# Reading a nanobody interface on a DUF306 protein

The starting design is a 120-residue nanobody (VHH) that sits against a DUF306 domain-containing protein from Pseudomonadaceae, touching it with all three CDR loops and part of its framework.

Target sequence: MARGKTSSRCARLALVALALTLTACTSTSPPPRELAGRYELVGVVEMGSQLLLHEQGTFEAVLYYGSLDIQGRGRWAMVDGQIELSERGLRAFFDGMRLVPSGNCLLVDMDTSTGCYRRR

Starting nanobody: QLQLQESGPGLVKPSETLSLTCTVSGGSVSSSNAYNGWIRQPPGKGLEWIGHIYSGGSTEYNPSLENRVTISVDTSKNQFSLKLSSVTAADTAVYYCARLEVRRGFLFHRGQGTLVTVSS

Predicted complex (target, then binder):
């Protein structure tokens, strides 16, 4: 009795004969527990940010710039080896943000530089 | 790449309205999920966020200023603007326009700043 384990699947198009066609899918993995934790954006002049990744797949974030205080809440998951944040609502500032785990950092693209959310 | 440039009078009389315009080049003022807004730095003090307008047209203002602030967008000129009414000497500061977007990471752009002095 063989057990197949399929963790991520997408709809397949089964076409007759030459169904060489691609089943293109994006798979999301459960959030790895080792990446859960508290992070602080470091090395960025005049800007601060804190990110909390919960083991159960939710996040909380804040961005500070001067007196600006932008807060967000939503979910995080691994997408193509990167953390992707998702947030619902009209002012979902953090929705679609991607973070690349690298050593003690989650790297974030900041246009002309790379930021680091460092583990606390 | 995308650039921001402030323009407007450098001297404003007390009780009048401070009016500044930010011209966006190298991109569209409304091309993505972005906050376009204004910050200021009074002499010898930290940065203060004045407010911003989200690309869908909604605004958020610093509560300490909200009764005096209007931020608007002119898409035909690729500009956004600040009006701050009933100014006093306490409104003397370097004013910056800024844009913050989070399509792939977060991208922060800031103009070079313009000094506005409130004086008789």
């Amino acid at each position: 009795m063989a057990r197949g384990k399929t963790s991520s699947r997408c709809a397949r198009l089964a076409l007759v004969a030459l169904a060489l066609t691609l089943t293109a899918c994006t798979s999301t993995s459960p959030p790895p527990r080792e990446l859960a934790g508290r992070y602080e954006l470091v090395g960025v002049v005049e800007m601060g940010s804190q990110l909390l990744l919960h083991e159960q797949g939710t996040f909380e974030a804040v961005l500070y710039y001067g007196s600006l205080d932008i807060q967000g809440r939503g979910r995080w998951a691994m997408v193509d080896g990167q953390i992707e944040l998702s947030e619902r609502g009209l002012r979902a500032f953090f929705d679609g943000m991607r973070l690349v785990p690298s050593g003690n950092c989650l790297l974030v693209d900041m246009d002309t530089s790379t930021g680091c959310y460092r583990r606390r | 790449q995308l650039q921001l440039q402030e323009s407007g009078p450098g001297l404003v009389k007390p009780s009048e309205t401070l009016s500044l315009t930010c011209t966006v080049s190298g991109g569209s003022v409304s091309s993505s999920n972005a906050y376009n807004g204004w910050i200021r730095q009074p002499p010898g003090k930290g940065l203060e966020w004045i407010g911003h307008i989200y690309s869908g047209g909604s605004t958020e203002y610093n509560p300490s200023l909200e009764n005096r602030v209007t931020i608007s967008v002119d898409t035909s000129k690729n500009q956004f603007s600040l009006k701050l009414s009933s100014v006093t000497a306490a409104d003397t500061a370097v004013y910056y326009c800024a844009r913050l977007e989070v399509r792939r990471g977060f991208l922060f752009h800031r103009g070079q700043g313009t000094l506005v002095t409130v004086s008789s």

Numbering runs sequentially along each chain, not by an antibody scheme. In CDR3, the binder's Phe106 rests among the target's Leu63, Met97, Val108, Met110 and Tyr117, while the loop's backbone hydrogen-bonds to target strands at Arg98 and Asp109. CDR2 gathers around the target's Arg91, and CDR1 meets its Ile70 and Phe93. All structures and outcomes here are computed predictions, and experiments might disagree.

1. Is binding preserved when the binder's Gly105 goes to Tyr? Result: Yes, predicted binding is essentially unchanged. Glycine only grazes the target's Met97, Val108 and Asp109. Tyrosine leans on Met97 to no clear benefit, so the start remains the working design.

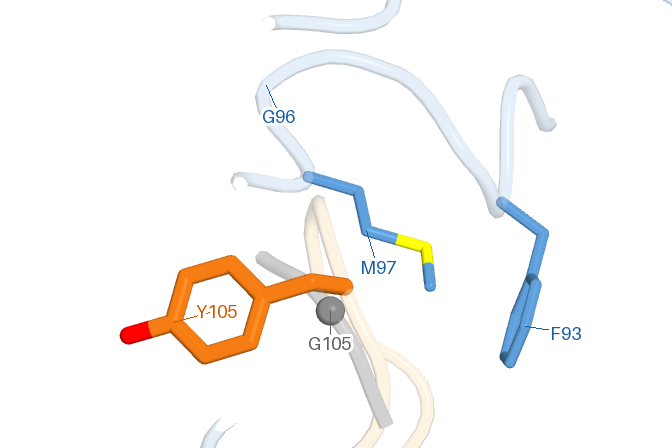
Gly105 to Tyr, with the old residue gray, the new one orange, and target Phe93, Gly96 and Met97 blue. Throughout, dashed lines are the polar contacts of just the one model drawn; the text follows the consensus of the predictions, so the two can differ.

2. Is the Leu100 to Val mutant better, worse or tied? Result: Better, as modelled. Both side chains touch the target's Phe93, but the binder's Phe106 gains a backbone hydrogen bond with target Asp111. The smaller residue may let CDR3 settle closer. Val100 joins the working design.

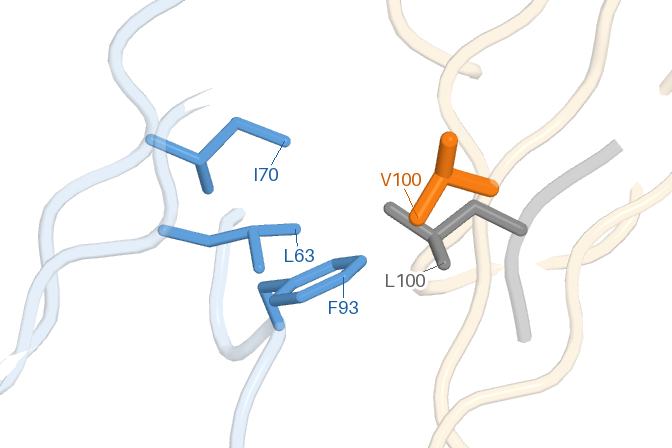
Leu100 to Val, near target Leu63, Ile70 and Phe93.

3. Does the nanobody bind better with Gly56 to Asp? Result: Yes, it is predicted to. This CDR2 glycine has no lasting contact, whereas aspartate touches the target's Leu90 and pairs its negative charge with Arg91. The binder's Asn33 also gains hydrogen bonds to the target backbone at Phe93 and Asp95. The swap is kept.

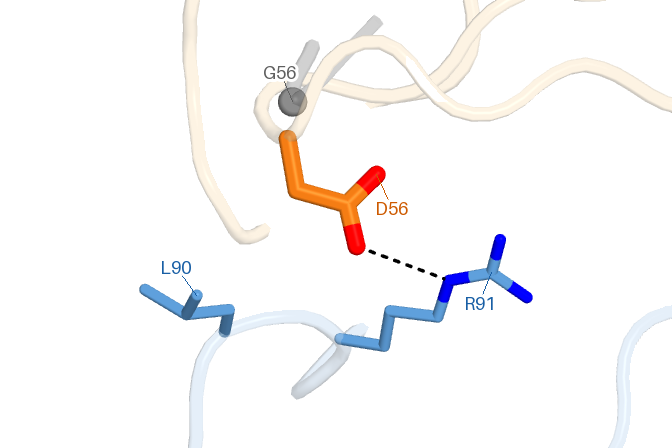
Gly56 to Asp, beside target Leu90 and Arg91.

4. Does binding hold up with Arg104 to Asp? Result: No, the prediction is far worse. Arginine lies against the target's Arg98 and bonds to it backbone to backbone, despite their like charges. An acid looks like a natural partner, yet the mutant cannot be placed reliably on the target. The contacts do not explain why, and Arg104 stays.

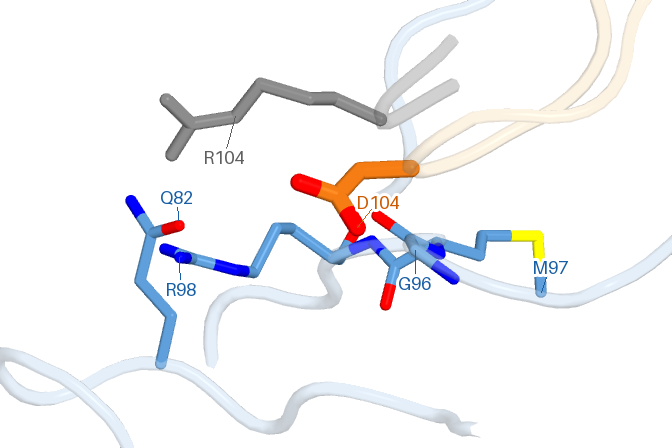
Arg104 to Asp, near target Gln82, Met97 and Arg98.

5. Which describes Ser55 to Trp: better, worse or a tie? Result: Worse, by prediction. Serine skims the target's Leu90, while tryptophan presses on it and hydrogen-bonds to its backbone. Despite new framework contacts, the binder loses its Asp56 salt bridge to target Arg91 and its Asn33 bonds to target Ala92 and Phe93. The bulky ring may displace its neighbours, and serine is retained.

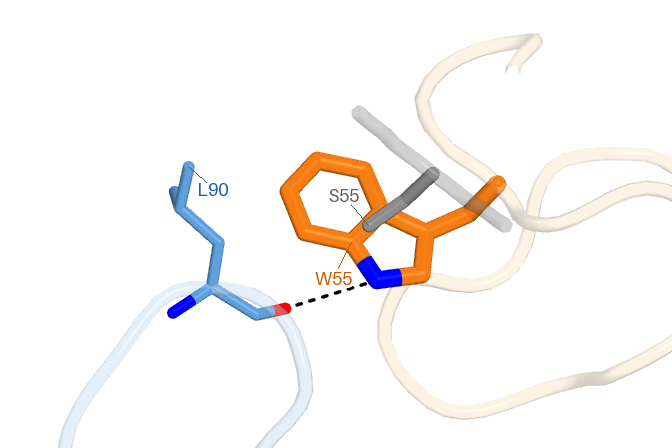
Ser55 to Trp, beside target Leu90.

6. Does Arg104 to Gly improve binding? Result: No, it is modelled as about the same. Glycine gives up both the packing and the charge repulsion with target Arg98 but keeps the backbone hydrogen bond. The side chain thus seems dispensable, although aspartate shows that not every replacement is tolerated. The working design is unchanged.

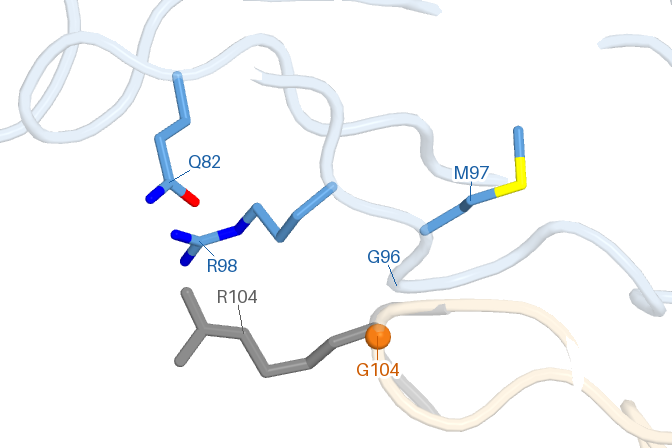
Arg104 to Gly, near target Gln82, Met97 and Arg98.

7. Is binding preserved in the Leu107 to Arg mutant? Result: Preserved and improved, in the prediction. Leucine rests against the target's Asp111, an acidic neighbour for a greasy side chain. Arginine instead forms a salt bridge with target Asp109, probably a better match for this negative patch. It is carried forward.

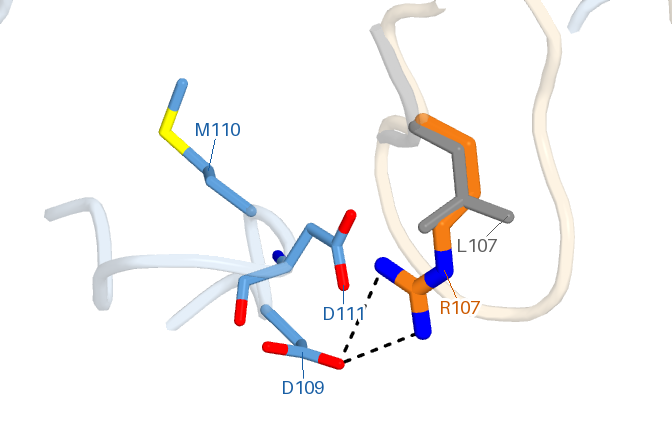
Leu107 to Arg, with target Asp109, Met110 and Asp111.

8. Is Phe106 to Tyr better, worse or a tie? Result: Far worse, as computed. Phenylalanine fills a hydrophobic pocket that includes the target's Met47, Leu63, Phe93, Phe94 and Met97. With tyrosine, no dependable binding arrangement emerges, perhaps because this version of the binder cannot seat the added hydroxyl. The swap is not adopted.

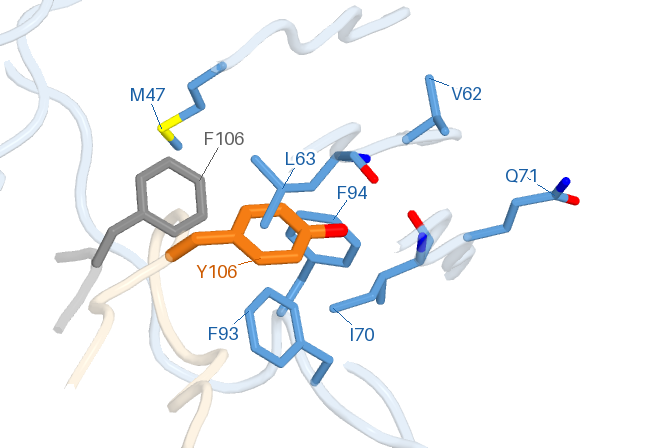
Phe106 to Tyr, among target Met47, Leu63, Phe93 and Phe94.

9. Does the nanobody bind better with both Asn33 to Met and Asp56 to Trp? Result: No, it is predicted to fare far worse. Asn33 hydrogen-bonds to the backbone of target Asp95, and Asp56 pairs with target Arg91. The mutant trades away both polar groups and has no trustworthy fit. Neither swap can be blamed alone, and both are dropped.

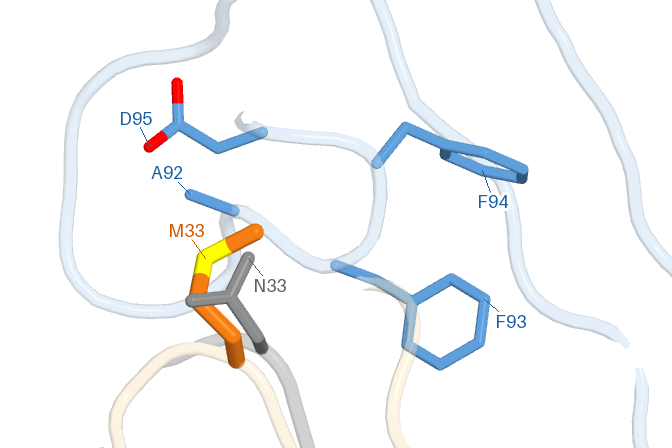
Asn33 to Met, one of the two swaps, near target Ala92, Phe93 and Asp95.

10. Is binding maintained with Phe108 to Ile? Result: No, predicted binding is reduced. The ring spans the target's Met47, Tyr65 and Met110, while the shorter isoleucine misses Met110. The binder's Ser32 also lets go of target Leu90 and Ala92, and its His52 leaves target Leu68, suggesting a wider shift. Phe108 stays.

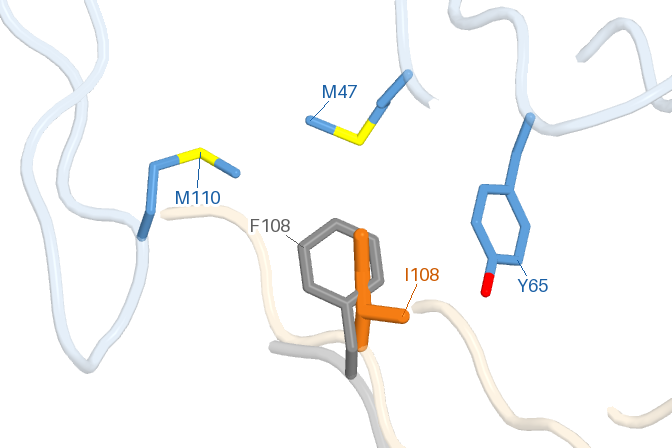
Phe108 to Ile, with target Met47, Tyr65 and Met110.

11. How does Tyr35 to Ile rate: better, worse or tied? Result: A predicted tie. Both residues touch the target's Ile70. Isoleucine also reaches target Phe93, and the binder's Tyr54 gains a hydrogen bond to target Arg91. These additions bring no clear advantage, so the working design is left as it is.

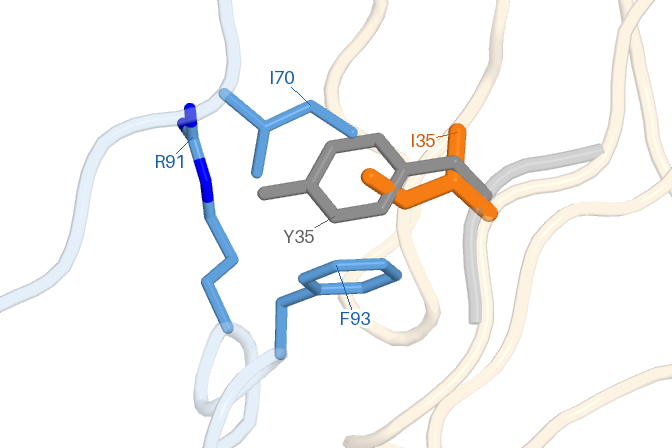
Tyr35 to Ile, near target Ile70, Arg91 and Phe93.

12. Does Ala34 to Leu make a better binder? Result: No, a far worse one by prediction. Either residue merely brushes the target's Phe93, but with leucine the binder's Ser32 loses its hold on target Leu90 and Ala92. The extra bulk may distort CDR1, and alanine is kept.

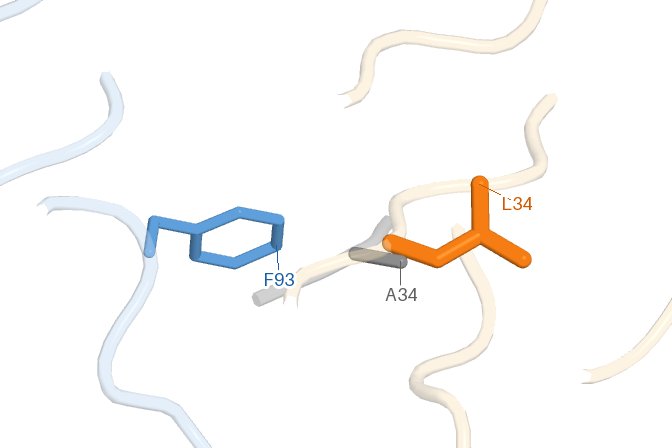
Ala34 to Leu, beside target Phe93.

13. Is binding preserved with Glu101 to Ile? Result: No, it is expected to weaken. Neither side chain makes much contact with target Phe93. However, the binder's Ser32 loses target Leu90 and Ala92, and its Ser55 loses a hydrogen bond to the Leu90 backbone, so the effect looks indirect. Glutamate remains.

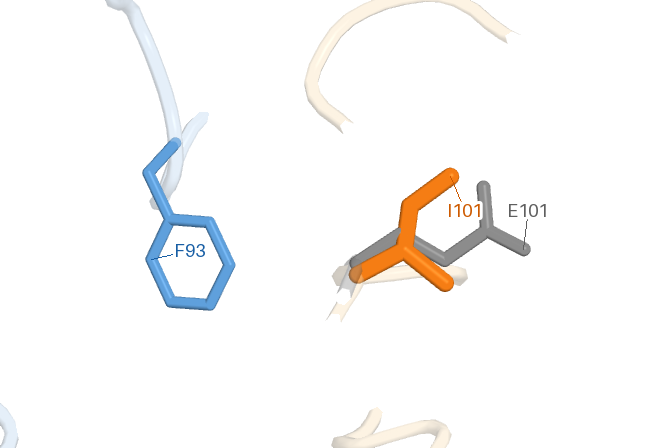
Glu101 to Ile, beside target Phe93.

14. Is the Phe108 to His mutant better, worse or tied? Result: Far worse, as modelled. Phenylalanine covers the target's Met47, Tyr65 and Met110, whereas the histidine mutant finds no convincing placement. Taken with isoleucine, this suggests that the site needs both size and hydrophobicity. The swap is discarded.

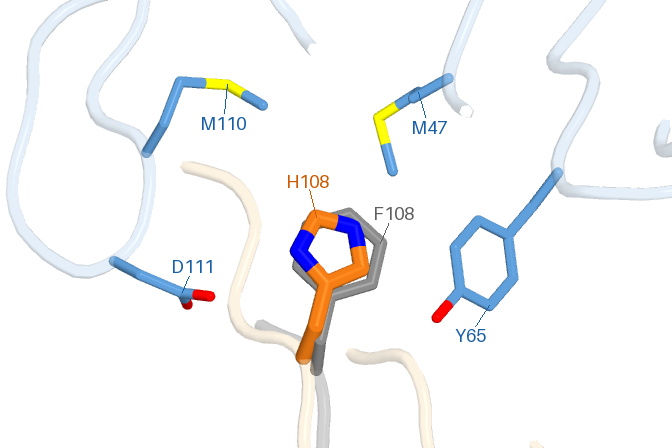
Phe108 to His, with target Met47, Tyr65 and Met110.

15. Does binding improve with Val102 to Phe? Result: No, the computed outcome is far worse. Valine touches both Phe93 and Met97 of the target, and phenylalanine keeps only Phe93. The binder's Ile39 gains target Tyr65, but its Ser32 and Ser55 lose their contacts around target Leu90. The ring is probably too large, and valine stays.

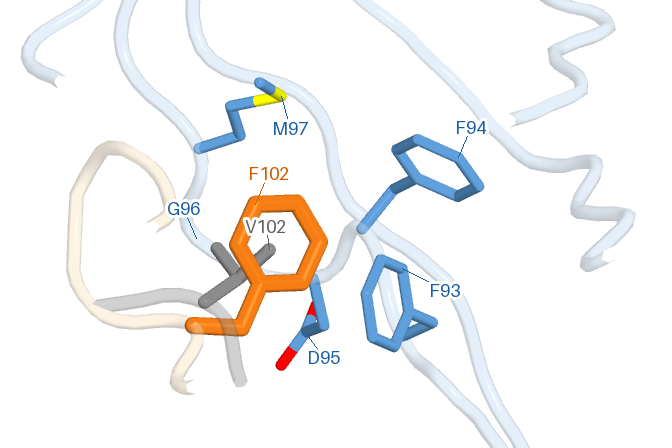
Val102 to Phe, near target Phe93, Phe94 and Met97.

16. Is binding preserved when Tyr35 to Ile and Phe106 to Tyr come together? Result: Preserved and improved, by prediction. Ile35 keeps the contact with target Ile70. Tyr106 occupies the pocket, giving up the target's Met47 and Met110 but touching and hydrogen-bonding to its Tyr117. Separately, the first swap ties and the second is far worse, so the gain belongs to the pair. Perhaps the smaller Ile35 lets the binder sit so that the hydroxyl finds a partner. Both enter the working design.

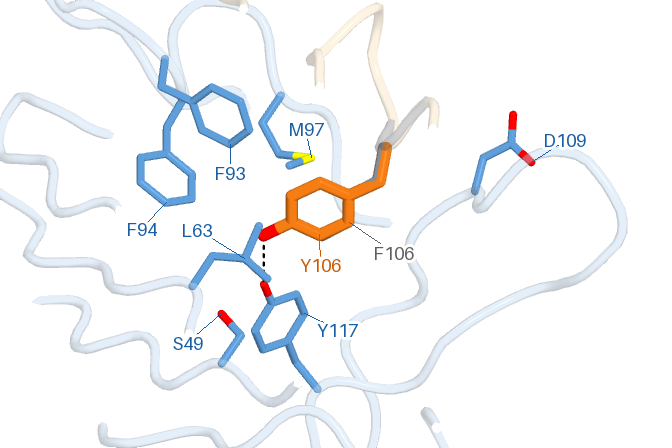
Phe106 to Tyr, one of the two swaps, among target Leu63, Phe93, Met97 and Tyr117.

17. Is Glu101 to Ser better, worse or a tie? Result: Worse, as computed. Serine, like glutamate, hardly meets the target's Phe93. The binder's Val100 gains target Tyr65, but its Ser32 loses a backbone bond with target Phe93. Since polar and greasy replacements both fall short, glutamate may support the loop's shape. It is retained.

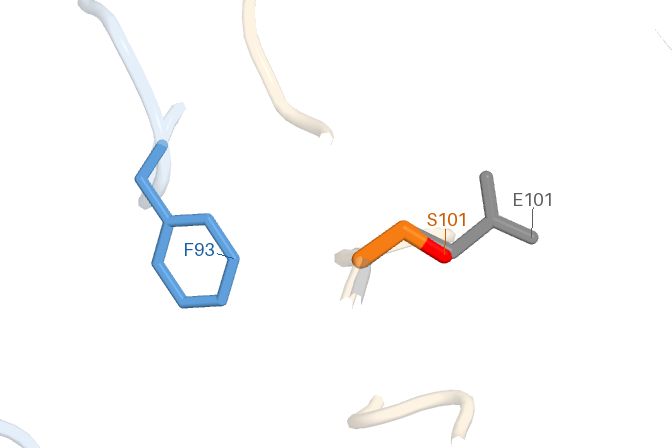
Glu101 to Ser, beside target Phe93.

18. Does the nanobody bind better with Tyr106 to Trp? Result: No, predicted binding is far worse. Tryptophan still hydrogen-bonds to the target's Tyr117 and adds its Met47 and Met110, while the binder's Ser32 loses the backbone bond with target Phe93. Crowding is possible, but the contacts hardly explain so large a drop. Tyr106 stays.

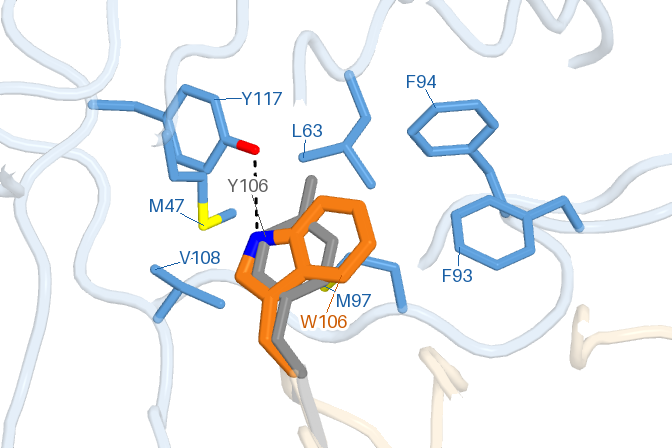
Tyr106 to Trp, among target Met47, Leu63, Phe93 and Tyr117.

The best design overall is mutant 16, which is predicted to be far better than the start. It carries Tyr35 to Ile, Gly56 to Asp, Leu100 to Val, Phe106 to Tyr and Leu107 to Arg.

Final nanobody: QLQLQESGPGLVKPSETLSLTCTVSGGSVSSSNAINGWIRQPPGKGLEWIGHIYSDGSTEYNPSLENRVTISVDTSKNQFSLKLSSVTAADTAVYYCARVEVRRGYRFHRGQGTLVTVSS

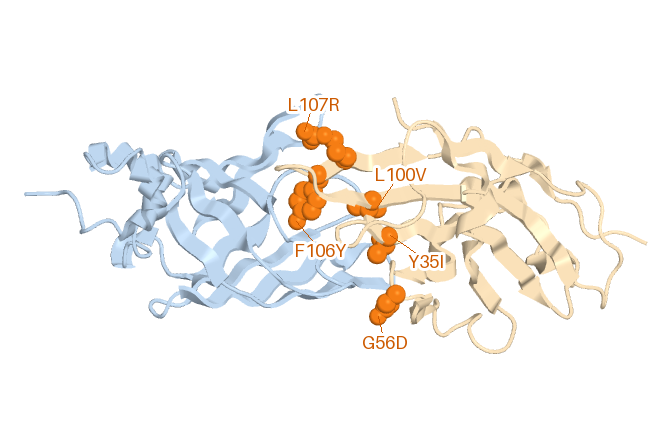
The whole final complex, with the target pale blue, the binder pale orange and the changed side chains as orange spheres.

Against this target, the predictions favor a CDR3 that fills the hydrophobic pocket while bonding to the strand backbones beside it. Binder position 106 suits a single aromatic ring: Phe, or better still Tyr when Ile35 accompanies it. Around it, they favor compact valines at 100 and 102 against target Phe93, Phe108 against the target's methionines, and a positive Arg107 facing target Asp109 and Asp111.

Along the target loop from Leu90 to Asp95, the predictions favor small or polar binder residues: Ser32, Asn33, Ser55 and an acidic Asp56, although in the final model Asp56 only lies against the loop and the binder's Glu60 supplies the salt bridge to target Arg91. They disfavor bulk at binder positions 34, 55 and 102, Asp at 104, Trp at 106, and the tested replacements of Glu101 and Phe108.